# Antibody Fv variants against an ACT domain-containing protein

The target, an ACT domain-containing protein from Pseudonocardia sulfidoxydans (possibly a single domain of it): MTALLSDRAAAPAVTYPSHRRVTAYVAGGLDGVLRVVTMLRGRRYKVRDLSVEVCDGVVESVVSCTVALTADEAALLVERLRRMPAVVSAEQV

The starting Fv: VH: EVQLVESGGGLIQPGGSLRLSCVVSGFIVISDELSWIRQAPGKGLEWVSVIFASGLIFYADSVKGRFTISRDSSQNTLYLQMNSLRAEDTAVYYCARDQKKNHAWGQGTLVTVSS VL: DIQMTQSPSPLSASVGDRVTITCQASQDIYNDLNWYQQKPGKAPKLLIHDAKHLQAGVPSRFSGSGSGTDFTFTISSLQPEDIATYYCQQTYGVTWTFGGGTKVEIK

Modelled complex:
């Protein structure tokens, strides 16, 4: 059933950067958003189409952006976001 | 107290396979980033692989396709499966916990790949 | 892979000297750089993380600075127990490469 008969070889793996959408759900209102944006800028991610919905109180803010990354680099970015204290969750869309 | 203890090193012929173990204590093996790092005799440090708490894995180019990092939470152990071994894989292999405040290394296990 | 070029190697200095080791990355790695000390026969020990943040228990004579591509590790006054090999490591990319190391000896 699990089709190891298919060529799951590494060949088609992430050889080129592509535009990938990443979303973070952020606590702490604008301060939390600023921390995420500061991390993206400081690490020199090539950010496009940055959108932010700032929410106060217990409702999470949403930071979404498009970045030019390989699949491995995008997975690393999501991992870094998830480790930030202000980030409740993060995902690649 | 955090401890990492490597085992499974030894003498193996080129083309052979070997599995290293790193038994951790003081934390749960799936809760942290863990790395394998190696050091050939008289040489510098070479990063081999990392596994994140999420299960995300990266490898050095020199070992991709030959080495597999894994972990077993029931035995609280990190593994490195090494296949198609070459003479240049001869090294002391360390496992390490990548926590900024609690960064820790094992004492290493020697792998010798020789005819 | 991001290459890390470390200099000098080796380095000889006298007790009390200021020792400076540099590490240059082949691309911008932000602050994602660690410094390790390794004494003969022992596992490495992390001294500095994120370019400049000292680990607990590390003497204040050790410091790190820099960002981007050029990083510096300094021992303000070399002590006999500081004889070791020092390594930088970047953790910016998907591979976490080390520099070649700097063996520090006392003359």
């Amino acid at each position: 059933m699990t089709a190891l008969l298919s060529d799951r070889a590494a060949a088609p793996a992430v050889t080129y950067p592509s535009h990938r959408r990443v979303t973070a759900y952020v606590a702490g209102g604008l301060d939390g958003v600023l921390r995420v944006v500061t991390m993206l800028r400081g690490r020199r991610y090539k950010v496009r189409d940055l959108s932010v919905e700032v929410c106060d109180g217990v409702v999470e803010s949403v930071v979404s952006c498009t970045v030019a990354l390989t699949a491995d680099e995008a997975a690393l970015l999501v991992e870094r976001l998830r480790r930030m204290p202000a980030v409740v969750s993060a995902e690649q869309v | 107290e955090v401890q990492l203890v490597e085992s499974g090193g030894g003498l193996i012929q080129p083309g052979g396979s070997l599995r290293l173990s790193c038994v951790v204590s003081g934390f749960i093996v799936i809760s942290d980033e863990l790395s394998w790092i190696r050091q050939a005799p008289g040489k510098g440090l070479e990063w081999v692989s990392v596994i994140f708490a999420s299960g995300l894995i990266f490898y050095a180019d020199s070992v991709k396709g030959r080495f597999t990092i894994s972990r077993d939470s029931s035995q609280n152990t990190l593994y490195l499966q090494m296949n198609s071994l070459r003479a240049e894989d001869t090294a002391v292999y360390y496992c390490a916990r990548d926590q900024k405040k609690n960064h820790a290394w094992g004492q290493g296990t020697l792998v010798t790949v020789s005819s | 892979d991001i290459q890390m070029t470390q200099s000098p190697s080796p380095l000889s200095a006298s007790v009390g000297d200021r020792v400076t080791i540099t590490c240059q990355a082949s691309q911008d790695i932000y602050n994602d750089l660690n410094w390790y000390q390794q004494k003969p026969g022992k596992a490495p020990k992390l001294l500095i993380h994120d370019a400049k943040h000292l680990q607990a228990g590390v003497p204040s004579r050790f410091s790190g600075s820099g960002s981007g591509t050029d990083f510096t590790f300094t021992i303000s006054s070399l002590q006999p127990e500081d004889i070791a090999t020092y390594y930088c490591q970047q953790t910016y990319g998907v591979t976490w490469t080390f520099g070649g190391g700097t063996k520090v000896e006392i003359k």

Binder residues carry HC (heavy chain) or LC (light chain), and unprefixed residues belong to the target. Numbering is sequential along each chain. All structures and outcomes were computed predictions, untested by experiment.

The site was largely helical, with an arginine-rich region (R43, R44, R80, R82, R83) and a stretch mixing acidic D72 and E79 with nonpolar A75 and L76. Initially, CDR-H2 lay along this mixed stretch, HC E33 paired with R83, and LC D32 formed salt bridges with R43 and R80. Each candidate was built on and compared with the baseline, the best design up to that point.

## The heavy chain near E79

Candidate 1 combined HC E33S, HC L56D and HC K101N. It was predicted to bind more strongly than the starting design and became the baseline. In a shifted pose, HC residue 33 exchanged its R83 salt bridge for a hydrogen bond to E79, plausibly because a small hydroxyl suits that acidic neighbour better than another carboxylate. HC D56 kept contact with A75 but not E79, and HC residue 101 made no steady contact in either form. HC S31 gained a backbone hydrogen bond to R82, HC F52 added packing against A75 and L76, and HC S54 lost its bond to E79. No single change could be credited.

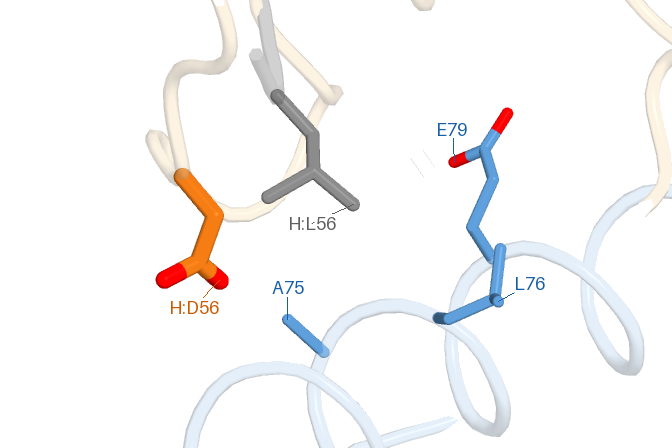
HC L56D near A75, L76 and E79, with the old side chain gray, the new one orange and target residues blue. Dashes in these pictures mark polar contacts in a single prediction; only those that persist from model to model count as bonds in the text.

In candidate 2, HC F58Q, HC D98E and LC G93Y were expected to lower affinity sharply. HC F58 had rested against D72 and A75, whereas HC D98 and LC G93 only grazed R83 and L76, respectively. No reliable pose emerged, so lost aromatic packing or crowding by the new tyrosine remained conjectures.

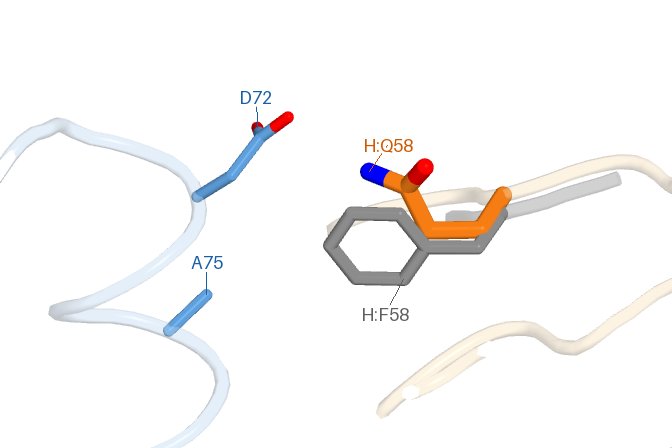
HC F58Q beside D72 and A75, overlaid on the baseline pose.

## The loops around R43, R80 and R82

Candidate 3, with LC D32T, LC Y92S and LC G93D, appeared in the model to bind far less strongly than the baseline. The salt bridges to R43 and R80 passed from LC residue 32 to LC D93, while LC T32 met P85 and LC S92 lacked the earlier backbone bond to R80. The pose moved, and HC S31 and HC S33 lost their hydrogen bonds. Relocating the acid may have preserved charge pairing at the expense of the heavy chain's fit.

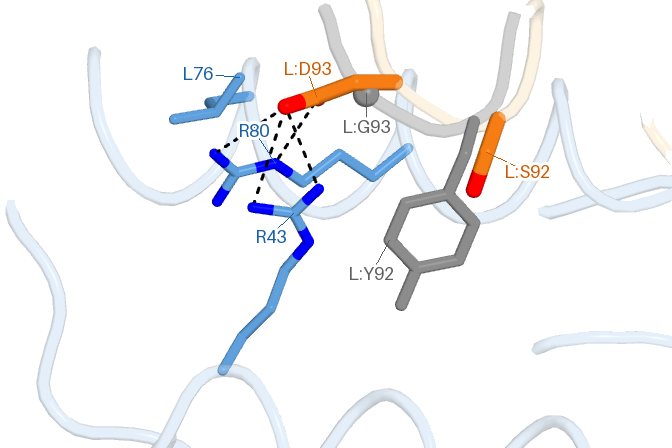
LC G93D and LC Y92S near R43, L76 and R80, with the old binder laid onto the new pose.

The set HC S31L, LC Y30W and LC D32N (candidate 4) was predicted to underperform the baseline by a wide margin. HC S31 had bonded to R82 through backbone, and LC Y30 had lain against R43. The variant could not be placed confidently, but neutral asparagine cannot reproduce the salt bridges of LC D32, a plausible cost.

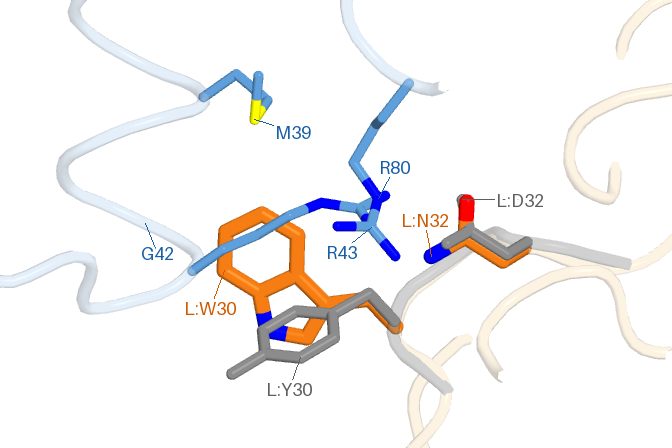
LC Y30W and LC D32N near G42, R43 and R80, overlaid on the baseline pose.

Candidate 5 carried HC A53V, HC K100T and LC Y30R. Its computed binding was much weaker. HC A53 had been peripheral, but HC K100 in CDR-H3 had packed against R83 and hydrogen-bonded to the backbone of R82, M84 and V87. Threonine probably lacked that reach, and LC R30 may have repelled R43, although no dependable pose supported either inference.

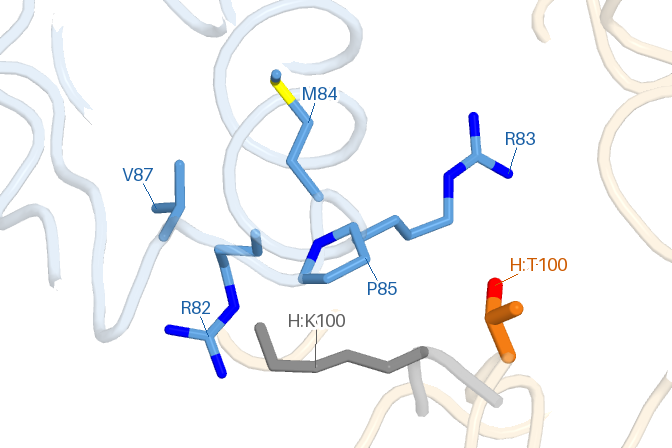
HC K100T beside R82, R83, M84 and V87, overlaid on the baseline pose.

In candidate 6, HC S31T, LC Y30R, LC N31D and LC Y92R were expected to reduce affinity greatly. The replaced residues had contacted R82, R43 and R80, with LC N31 hydrogen-bonding to R43. The new arrangement was uncertain, but two added arginines facing a basic patch may have outweighed one added acid.

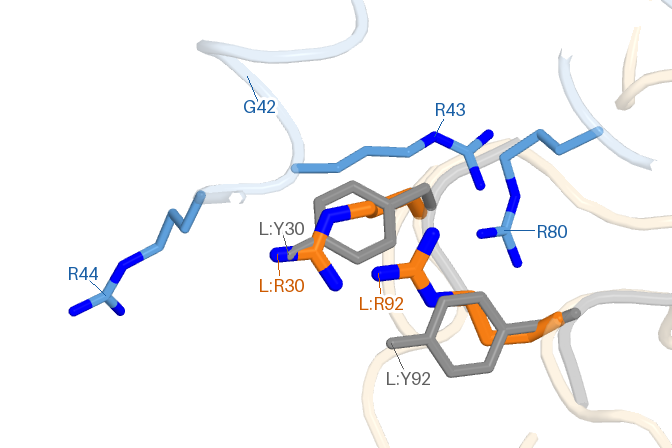
LC Y30R and LC Y92R near R43, R44 and R80, overlaid on the baseline pose.

## The A75–E79 face and its flanks

With HC S33N, HC F52Y and HC A53G, candidate 7 appeared in the model to bind far more weakly. HC F52 had covered A75, L76 and E79, while HC S33 bonded to E79. Larger side chains might have disturbed this fit, but the pose was too uncertain to tell.

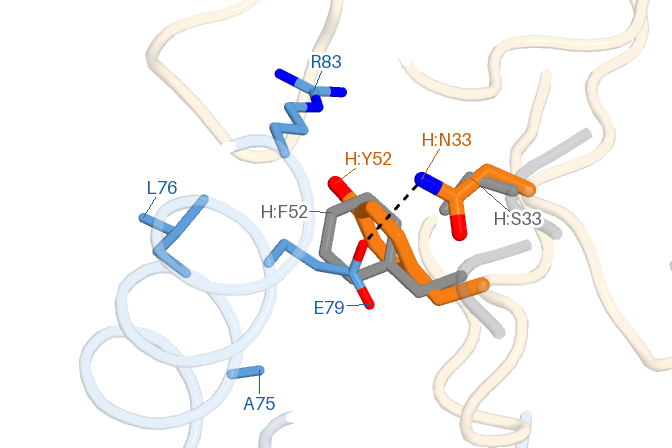
HC F52Y and HC S33N with A75, L76, E79 and R83.

The set HC S33E, HC D56L and HC K100N (candidate 8) fell far below the baseline in predicted affinity. With two positions reverted, the pose shifted and starting contacts returned, including HC E33 with R83 and HC L56 with E79. HC S31 lost its bond to R82, HC F52 left A75 and L76, and HC N100 kept none of the lysine's steady contacts. The reversions, the lysine's removal or both could have been responsible.

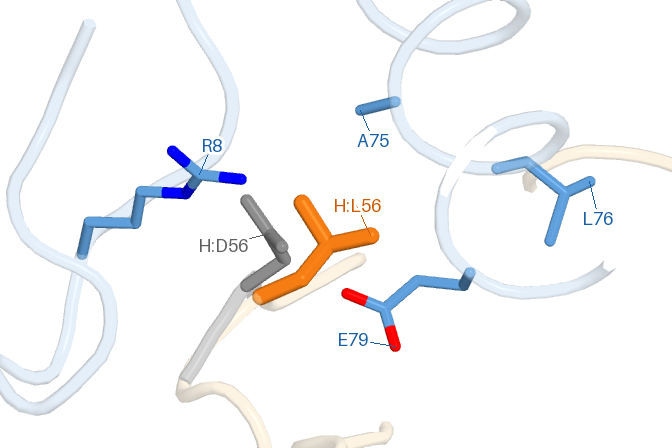
HC D56L near A75, L76 and E79, with the old binder laid onto the new pose.

Candidate 9 introduced HC F58Y, LC Y30L and LC D32Y. It was predicted to bind much more weakly. The changes altered residues lying against D72, A75 and R43 and removed the carboxylate shared by R43 and R80. Lost charge pairing was a reasonable suspect, though the new contacts could not be assigned.

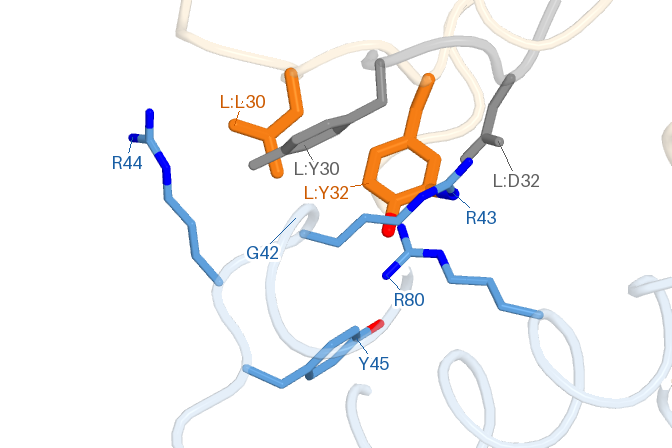
LC D32Y and LC Y30L with G42, R43, R44 and R80.

In candidate 10, HC S33E, HC D56L, LC T91I and LC V94S were expected to lower affinity steeply. The pose shifted, and HC E33 regained R83 but sat close to the like-charged E79. HC L56 contacted A75, LC I91 still only brushed R83, and LC S94 gave up the valine's packing on L76. HC S31 and HC F52 lost the same contacts as in candidate 8 although HC K100 was retained, which cast suspicion on the shared reversions.

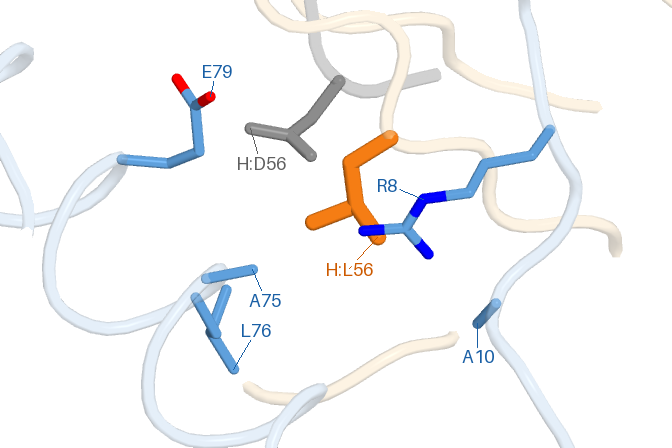
HC D56L with A75, L76 and E79.

## CDR-L3 and the surface from D72 to R83

Candidate 11, with HC Q99Y, LC T91L, LC T95S and LC W96Y, appeared in the model to bind more strongly and became the baseline. LC residues 91 and 96 had scarcely reached R83. Now LC L91 made a backbone hydrogen bond to it, and LC Y96, whose hydroxyl can accept a hydrogen bond from arginine, also engaged it. HC residue 99 and LC residue 95 had no steady contact before or after. The R83 bonds were the likeliest explanation, although no change was tested alone.

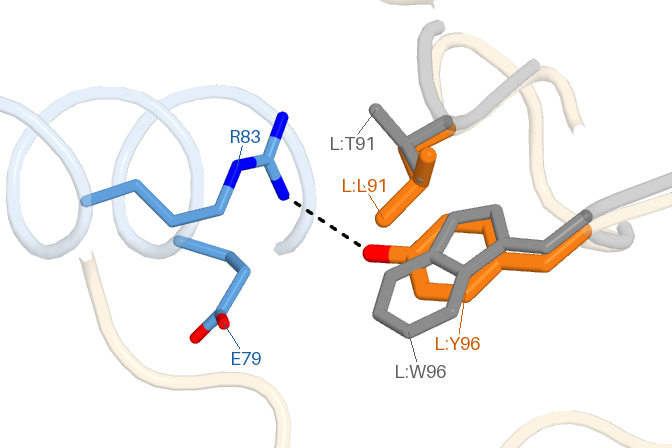
LC W96Y and LC T91L with E79 and R83.

The set HC S31P, HC F52Y, LC D32S and LC G93W (candidate 12) was predicted to trail this baseline by a large margin. HC Y52 preserved the phenylalanine's contacts, and LC W93 added packing on D72, E73 and L76. However, LC S32 offered only a hydrogen bond to R43 in place of the salt bridges, HC P31 lost the bond to R82, and LC Y96 lost its bond to R83. Extra packing apparently did not repay these polar losses.

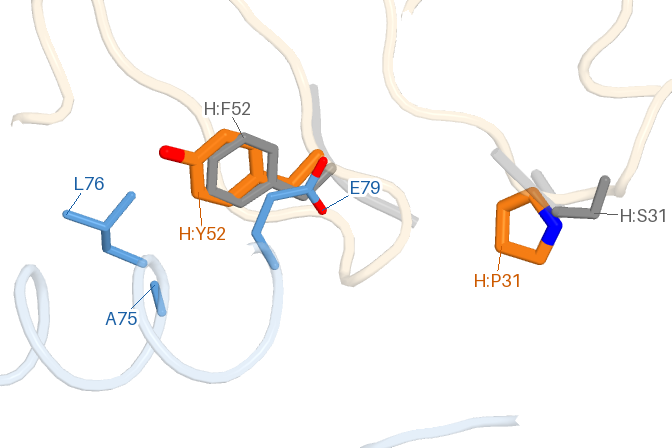
HC F52Y and HC S31P with A75, L76 and E79.

Candidate 13 combined HC D56V, LC Y30Q and LC D32Y. Its computed binding was weaker. HC V56 still met A75, and LC Q30 kept the R43 contacts while adding a hydrogen bond. LC Y32 lay against R43 and R80 without salt bridges, HC F52 left L76, and the bond from LC Y96 to R83 disappeared. An aromatic ring can stack on arginine, but here it seemed at best a partial substitute for charge.

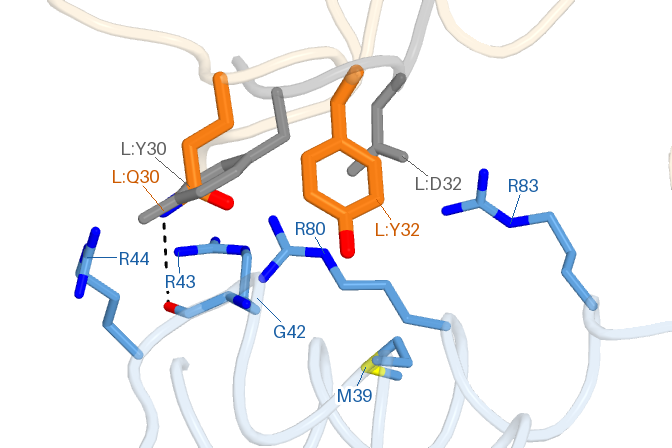
LC D32Y and LC Y30Q with R43, R44, R80 and R83.

In candidate 14, HC V29I, HC D98N and LC V94T were expected to leave affinity about the same, and were not carried forward. Neither heavy-chain position contacted the target steadily before or after. LC T94, similar in shape to valine, kept D72 and added L76, while HC A53 gained packing on R82, with no evident net benefit.

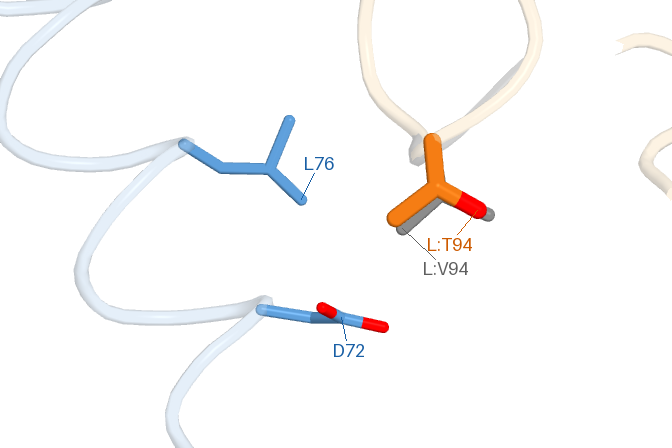
LC V94T with D72 and L76.

## CDR-L1 and CDR-H3 at the basic surface

Candidate 15, bearing HC S31K, LC D32K, LC L91I and LC Y92F, appeared in the model to bind far less strongly. HC S31, LC L91 and LC Y92 had made backbone bonds to R82, R83 and R80, respectively. No trustworthy pose was obtained, but repulsion was plausible because both new lysines occupied positions that had faced arginines.

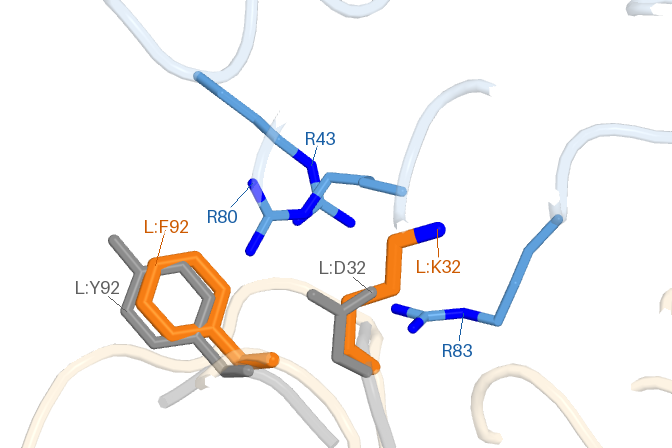
LC Y92F and LC D32K near R43, R80 and R83, overlaid on the baseline pose.

The set HC K100I, LC Y30E and LC G93L (candidate 16) stood far below the baseline in predicted affinity. HC I100 packed against R83 but lacked the lysine's hydrogen bond to the V87 backbone. LC E30 traded a bond to the R43 backbone for a salt bridge, LC N31 lost its bond to R43, and LC L93 merely grazed L76. The new ion pair apparently could not offset the lost hydrogen bonds.

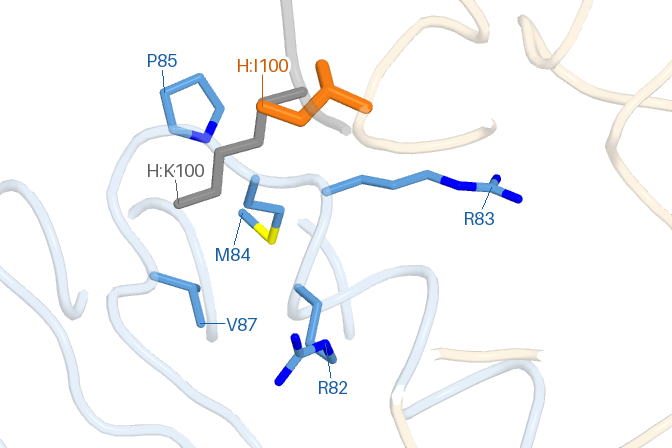
HC K100I with R82, R83, M84, P85 and V87.

Candidate 17 carried HC D56N, LC N31L and LC G93L. It was predicted to bind more weakly. HC N56 stayed against A75, but neither leucine made steady contact. Losing the hydrogen bond from LC N31 to R43 may have mattered more than the packing gained by LC Y30 on G42 and LC V94 on L76.

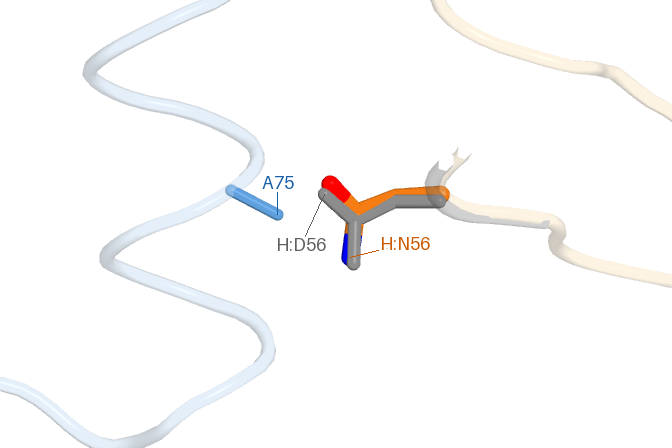
HC D56N with A75.

In candidate 18, HC K100D, LC N31E, LC D32Y and LC L91W were expected to lower affinity severely. The original residues had all made polar contacts, involving V87, R43, R80 and R83. Without a credible pose, the effects of charge reversal, lost salt bridges and added bulk could not be separated.

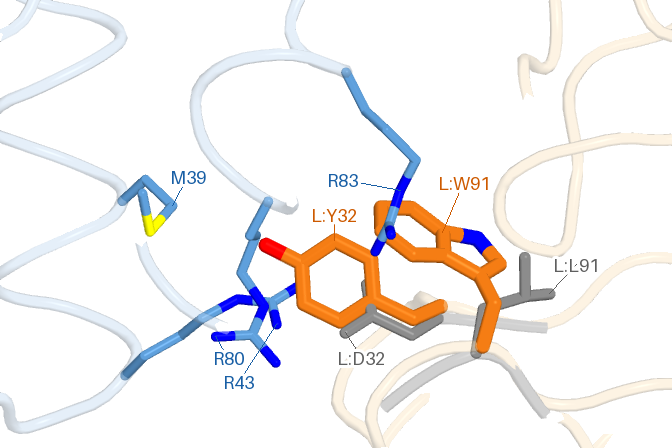
LC D32Y and LC L91W near R43, R80 and R83, overlaid on the baseline pose.

## The interface as a whole

Candidate 11 was the best design overall, with predicted binding far stronger than at the start. It carried HC E33S, HC L56D, HC Q99Y, HC K101N, LC T91L, LC T95S and LC W96Y, and its interface was modelled with confidence.

Its sequence: VH: EVQLVESGGGLIQPGGSLRLSCVVSGFIVISDSLSWIRQAPGKGLEWVSVIFASGDIFYADSVKGRFTISRDSSQNTLYLQMNSLRAEDTAVYYCARDYKNNHAWGQGTLVTVSS VL: DIQMTQSPSPLSASVGDRVTITCQASQDIYNDLNWYQQKPGKAPKLLIHDAKHLQAGVPSRFSGSGSGTDFTFTISSLQPEDIATYYCQQLYGVSYTFGGGTKVEIK

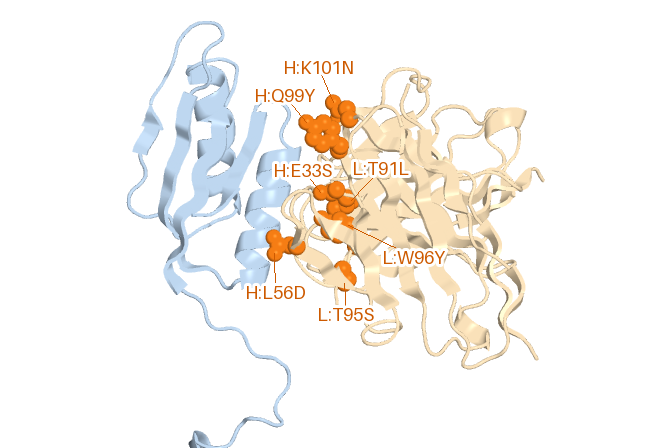
The final complex, with the target pale blue, the binder pale orange and side chains that differ from the start as orange spheres.

The predictions favored meeting the target's arginines with a well-placed acid and hydrogen-bond partners: LC D32 for R43 and R80, LC Y30 and LC N31 at R43, and LC Y96 at R83, supported by backbone bonds involving HC S31, LC L91 and LC Y92. Along D72–E79, they favored a small hydroxyl at HC S33, aromatic packing from HC F52 and HC F58, and short, acidic HC D56. The long donor side chain of HC K100 reached the V87 backbone, and LC residue 94 accepted valine or threonine.

Every candidate that replaced LC D32, HC K100 or LC G93 had lower predicted affinity. The predictions also disfavored glutamate at HC residue 33, new positive charges facing the arginines, and packing gained at the cost of polar contacts. Because changes always came in groups, these preferences for individual positions remained inferences.